Engineer: The target is dynein light chain roadblock-type 1: MAEVEETLKRLQSQKGVQGIIVVNTEGIPIKSTMDNPTTTQYASLMHSFILKARSTVRDIDPQNDLTFLRIRSKKNEIMVAPDKDYFLIVIQNPTE

The starting nanobody, numbered sequentially along its chain, is: EVQLVESGGGLVQAGGSLRLSCVASGITLSHRLLAWYRQPPGNERDWVATILAGMLFYADSVKGRFTVSRDNAKNTLYLQMNSLEPEDTATYYCWDFSKDIWGQGTLVTVSS

Folding the sequences together gives this model.
Amino acid sequence: MAEVEETLKRLQSQKGVQGIIVVNTEGIPIKSTMDNPTTTQYASLMHSFILKARSTVRDIDPQNDLTFLRIRSKKNEIMVAPDKDYFLIVIQNPTE
Amino acid sequence: EVQLVESGGGLVQAGGSLRLSCVASGITLSHRLLAWYRQPPGNERDWVATILAGMLFYADSVKGRFTVSRDNAKNTLYLQMNSLEPEDTATYYCWDFSKDIWGQGTLVTVSS
Repeated sequence: MAEVEETLKRLQSQKGVQGIIVVNTEGIPIKSTMDNPTTTQYASLMHSFILKARSTVRDIDPQNDLTFLRIRSKKNEIMVAPDKDYFLIVIQNPTE
Repeated sequence: EVQLVESGGGLVQAGGSLRLSCVASGITLSHRLLAWYRQPPGNERDWVATILAGMLFYADSVKGRFTVSRDNAKNTLYLQMNSLEPEDTATYYCWDFSKDIWGQGTLVTVSS
């Protein structure tokens, strides 16, 4: 539990990290380093997107499962690590 | 059931090297947020290193001497420890962020 909080602080302090959001399986943010409107927007949109991505992977191959999602755009990169208990969302600079 | 099992600890002389392994069962390690911690005898557990996808983070005390890597085919996390010092003596644990689970640890003793 304390290690989870320490880990979020370490990630946020890394060069290029814009924000970190932890979202439960229902799409509700439970921890965030970003302001409330931004957190709500990312949590809602990424929850919907992850569900579709997971079903897409499964429809292509029923023996497969989504383990990680990375979206790179002009202004940032969004990484989502889904799990049974929650999603970890990391927003960072679009570095190569 | 999800388990993490560390191995590779032992007795080594100062200046020596060891590679620790953490083998996972019940989960696939690829892209997960994983960390190494260590607990020196009689002291609190200290953070050593973290890996998230391609990002690597190290405590200042081990930076340049320790390297974390992951072998997805073997479902194993590694900690390569070089230039070991007596202060590195500790039980080393691997930890998974999402499940908040620990391995049982592997003892490293660095003699002067």

Analyst: All structures and effects here come from a prediction model, and none has been measured.

Engineer: What does A53T do in the nanobody's CDR2?

Analyst: Predicted affinity is essentially unchanged, so the starting design remains the incumbent. Alanine and threonine both rest against the target's F68, and the larger side chain finds no new partner.

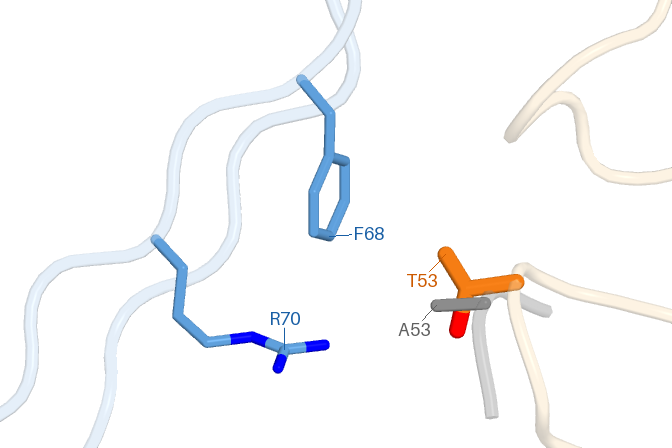
A53T near target F68 and R70, with the old side chain gray, the new one orange and target residues blue. Throughout, dashed lines are the polar contacts of just the one model drawn; a bond that most other predictions lack is treated as absent in the text.

Engineer: And L52D, next door?

Analyst: That is a large predicted loss. Leucine only grazes the target's L11 and V90, yet with aspartate the model cannot place the nanobody reliably. Burying a charge against these nonpolar residues is probably costly.

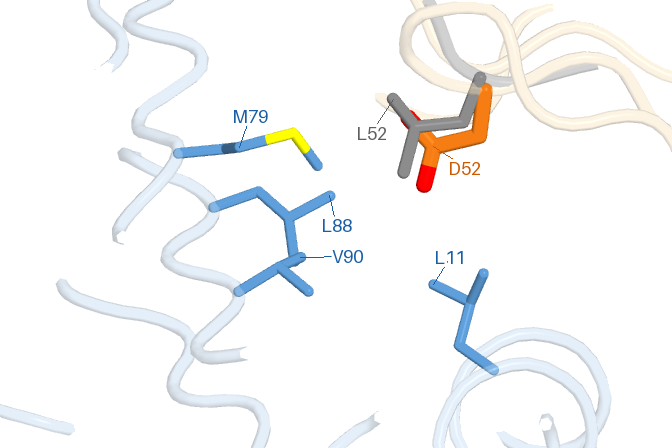
L52D laid onto the earlier design's pose, with target L11, M79, L88 and V90.

Engineer: What about L33Y/F57L, in CDR1 and CDR2?

Analyst: The calculation strongly disfavors the pair. In the incumbent, L33 lies against target T7 and L88, and F57 against L11 and Q14. The variant has no dependable binding geometry. Tyrosine may crowd the space at 33, but the two effects cannot be separated.

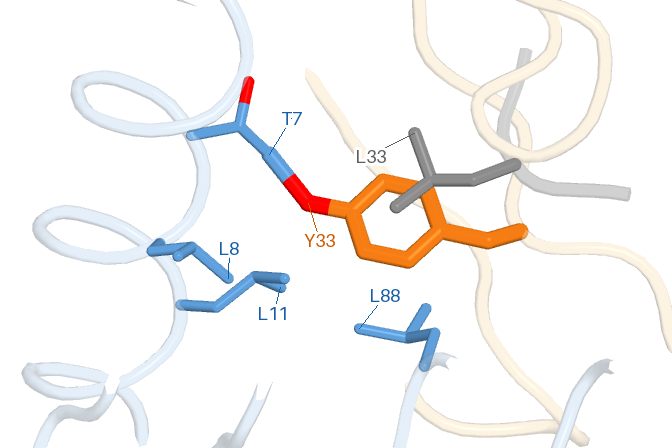
L33Y with target T7, L8, L11 and L88.

Engineer: How does L52F/K99R fare?

Analyst: Predicted affinity increases, making this the incumbent. Where leucine made only glancing contact, F52 meets F68, A81, L88 and V90 on the target's strands, plausibly filling a hydrophobic hollow. In CDR3, arginine keeps lysine's salt bridge to target D83 and also lies against that residue. Either change, or both, could supply the gain.

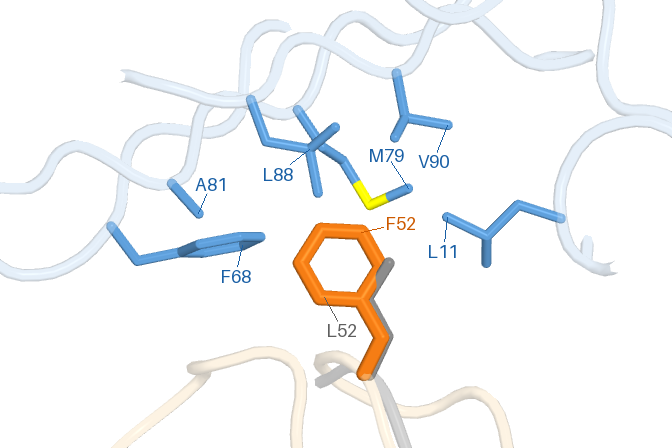
L52F with target L11, F68, M79, A81, L88 and V90.

Engineer: From there, what happens with F57D/F97S?

Analyst: Predicted affinity decreases. D57 gives up phenylalanine's packing with target L11 and Q14, only skimming R10 and Q14. In CDR3, F97 covered target V4, T7, L8 and L88, whereas serine just brushes V4 and Y86. The binder's F52 also leaves target F68. New hydrogen bonds, from binder L56 to target Q14 through the backbone and from binder S98 to target D83, apparently cannot replace the lost nonpolar contact.

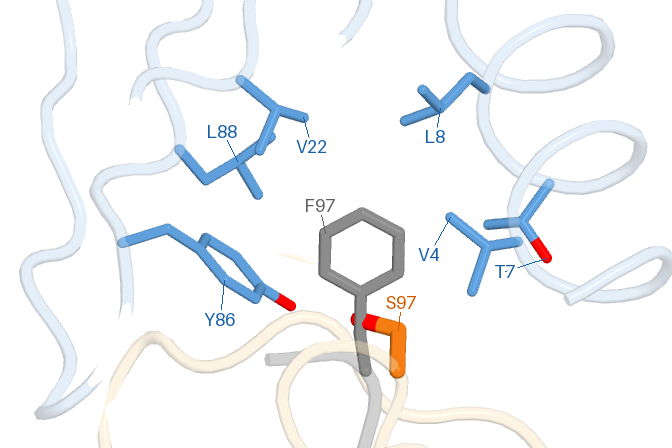
F97S with target V4, T7, L8, V22, Y86 and L88.

Engineer: And S98D in CDR3?

Analyst: It is disfavored by the calculation. Like serine, aspartate sits against the target's D83, but it brings two negative charges together, and their repulsion is the likely cause.

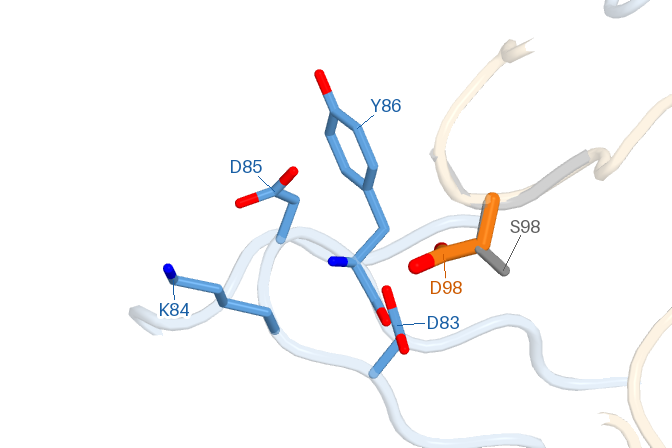
S98D with target D83, K84, D85 and Y86.

Engineer: What comes of M55W in CDR2?

Analyst: The prediction hardly moves, and the incumbent stays. Methionine lightly touches target L11, M79 and Q92, while tryptophan presses against L11, Q14, V17, M79 and V90. The contacts do not explain why this broader coverage earns nothing.

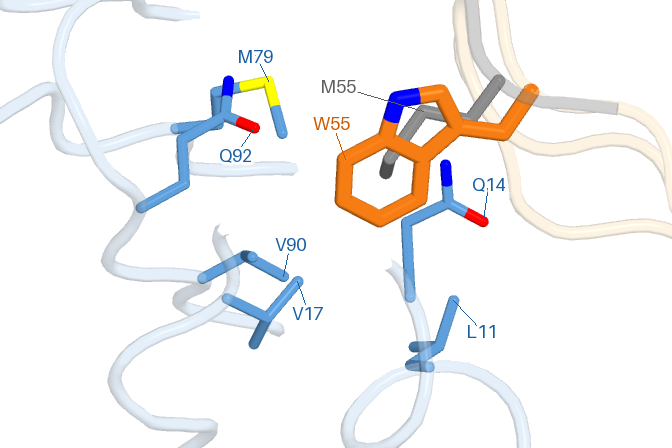
M55W with target L11, Q14, V17, M79, V90 and Q92.

Engineer: How about L33V/F52M?

Analyst: Predicted affinity falls sharply. The incumbent's L33 contacts target T7, L11 and L88, and its F52 contacts F68, A81, L88 and V90. The variant's placement is uncertain. Shortening one side chain and removing the other's ring may leave this shared patch underfilled, though neither change can be blamed individually.

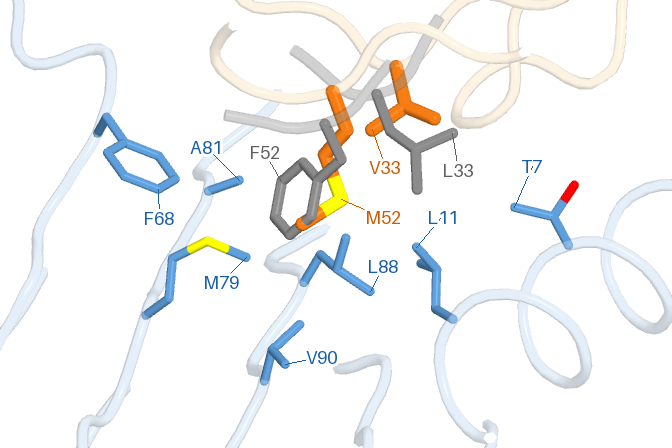
F52M and L33V with target T7, L11, F68, M79, A81, L88 and V90.

Engineer: What does R99W do?

Analyst: It brings a predicted loss. Arginine's salt bridge to target D83 disappears, and tryptophan makes only slight contact with D83 and K84. Binder S98 gains a hydrogen bond to D83, but that seems a poor substitute for the charge pair.

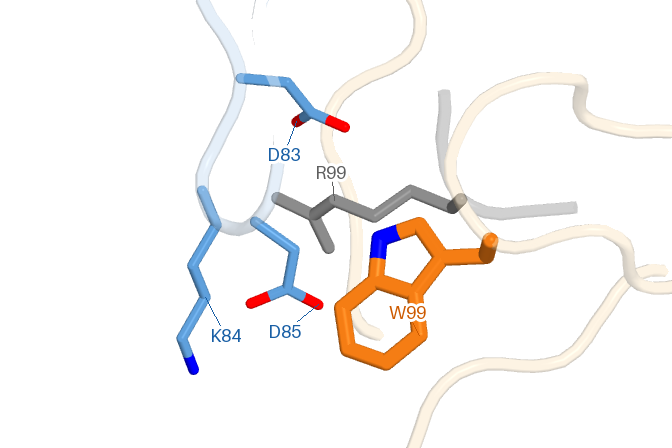
R99W with target D83, K84 and D85.

Engineer: And F57I?

Analyst: The calculation favors it, so it joins L52F/K99R in the incumbent. Isoleucine retains phenylalanine's contacts with target L11 and Q14 and adds R10, while binder M55 settles against target V17. A compact, branched side chain may fit the end of this helix better than a flat ring.

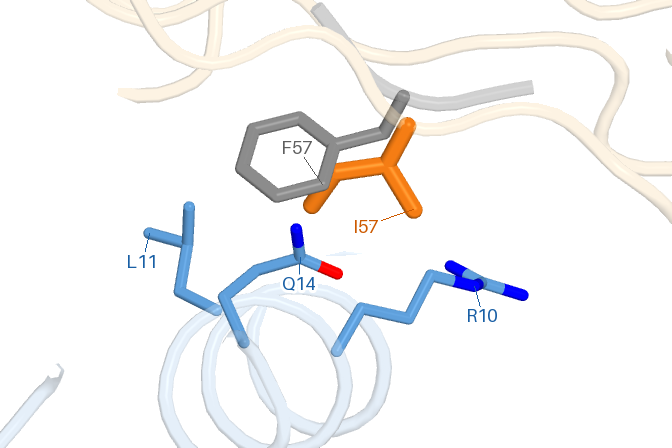
F57I with target R10, L11 and Q14.

Engineer: What about S30M in CDR1?

Analyst: There is no clear predicted difference, and it is not kept. Serine has no consistent contact, and methionine only grazes target T67. Elsewhere, binder H31 gains a hydrogen bond to T67, R99 reaches target K84, and M55 trades target V17 for L11, all without net benefit.

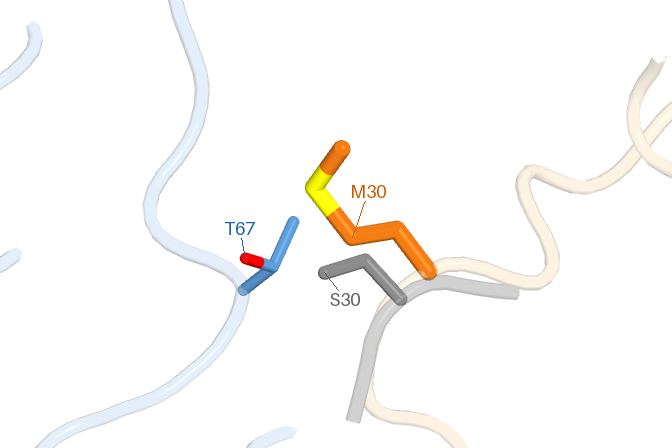
S30M with target T67.

Engineer: How does L33E compare with the incumbent?

Analyst: Predicted affinity decreases steeply. Leucine bridges T7 and L11 on the target's helix and L88 on a strand, whereas glutamate retains only L88. Binder R99 also loses its packing and salt bridge with target D83. A charge in this largely nonpolar site probably unsettles the wider interface.

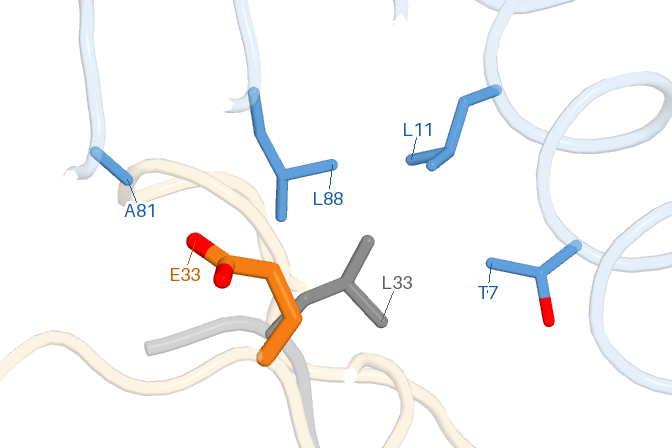
L33E with target T7, L11, A81 and L88.

Engineer: And R99N?

Analyst: That change is disfavored in the calculation. Short, neutral asparagine scarcely reaches target D83 and cannot form arginine's salt bridge, and binder M55 loses target V17. Together with R99W, this suggests that positive charge matters here more than bulk or polarity.

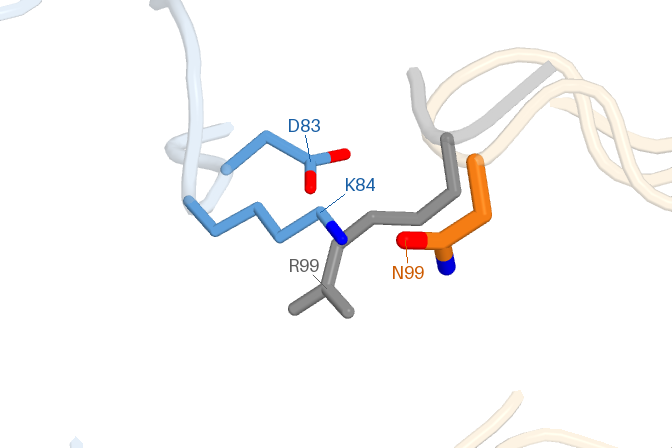
R99N with target D83 and K84.

Engineer: What happens with S98I?

Analyst: It gives a predicted gain and enters the incumbent. Serine lay against target D83 alone, while isoleucine also meets V22 and Y86, and binder F97 now reaches V22 too. This extended hydrophobic contact seems to outweigh binder F52 losing target A81 and binder A53 losing target F68.

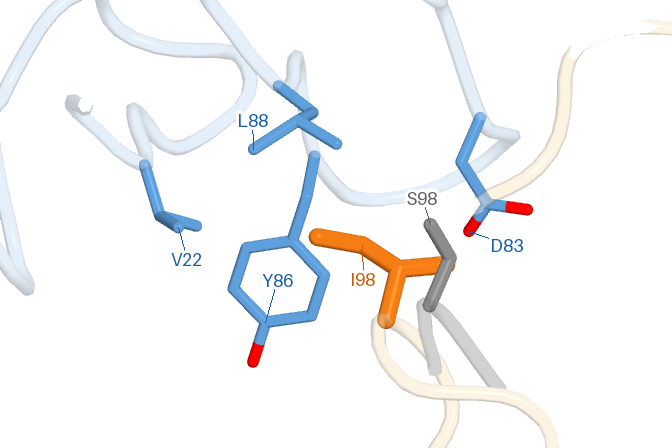
S98I with target V22, D83, Y86 and L88.

Engineer: What does F97S do by itself in this design?

Analyst: The predicted loss is large. The ring spanned target V4, T7, L8, V22 and L88, and serine keeps only a faint touch on V4. Binder I98 picks up target L88, and binder D100 is no longer near the like-charged target E3, but neither compensates. F97 appears to be a hydrophobic anchor between helix and sheet.

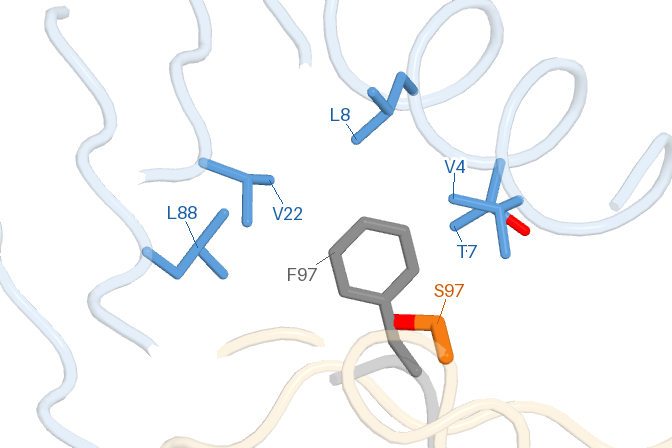
F97S with target V4, T7, L8, V22 and L88.

Engineer: And H31R/M55L?

Analyst: Predicted affinity goes down. In CDR1, arginine keeps histidine's contact with target F68 but puts a positive charge near R70. L55 touches target Q14 in place of methionine's V17, and binder I57 loses target L11. Repulsion, poorer packing or both could be responsible.

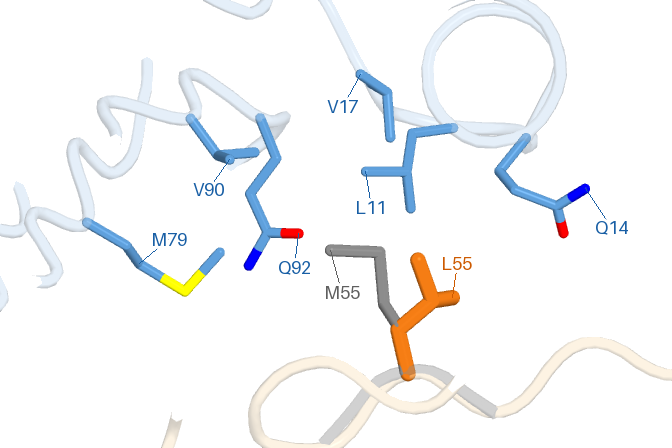
M55L with target L11, Q14, V17, M79, V90 and Q92.

Engineer: Which design comes out best overall?

Analyst: The one carrying L52F/F57I/S98I/K99R, which is predicted to bind far better than the start, with a confidently modelled interface: EVQLVESGGGLVQAGGSLRLSCVASGITLSHRLLAWYRQPPGNERDWVATIFAGMLIYADSVKGRFTVSRDNAKNTLYLQMNSLEPEDTATYYCWDFIRDIWGQGTLVTVSS

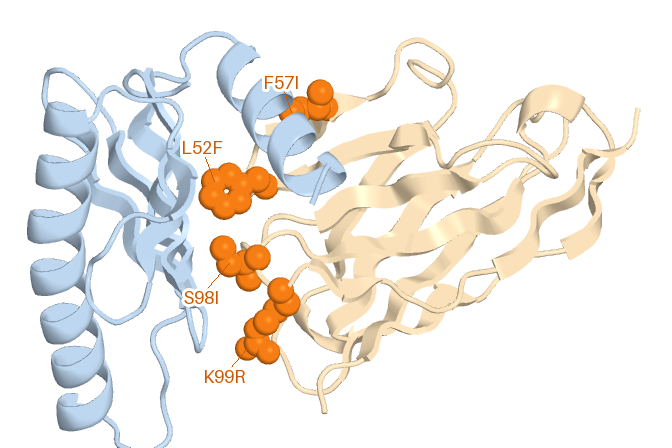
The final complex, target pale blue and binder pale orange, with side chains that differ from the start as orange spheres.

Engineer: So what does this target want from a binder?

Analyst: The predictions favor well-fitted hydrophobic side chains across its first helix and adjoining strands. Binder F97 covers target V4, T7, L8, V22 and L88, and binder L33 joins T7 and L11 to L88. Binder F52 lies over target F68, M79, L88 and V90, although its benefit appears only alongside K99R. Branched isoleucine suits position 57, against target L11 and Q14, and position 98, against V22 and Y86. Position 99 is best served by a positive charge paired with target D83, which binder R32 also engages.

The calculation disfavors acidic residues at binder positions 33, 52 and 98, serine in place of the ring at 97, and neutral replacements at 99. A positive charge near target R70 is suspect, though never examined alone. Extra bulk at binder positions 30, 53 and 55 brings no predicted gain, so where contact is added seems to matter more than how much.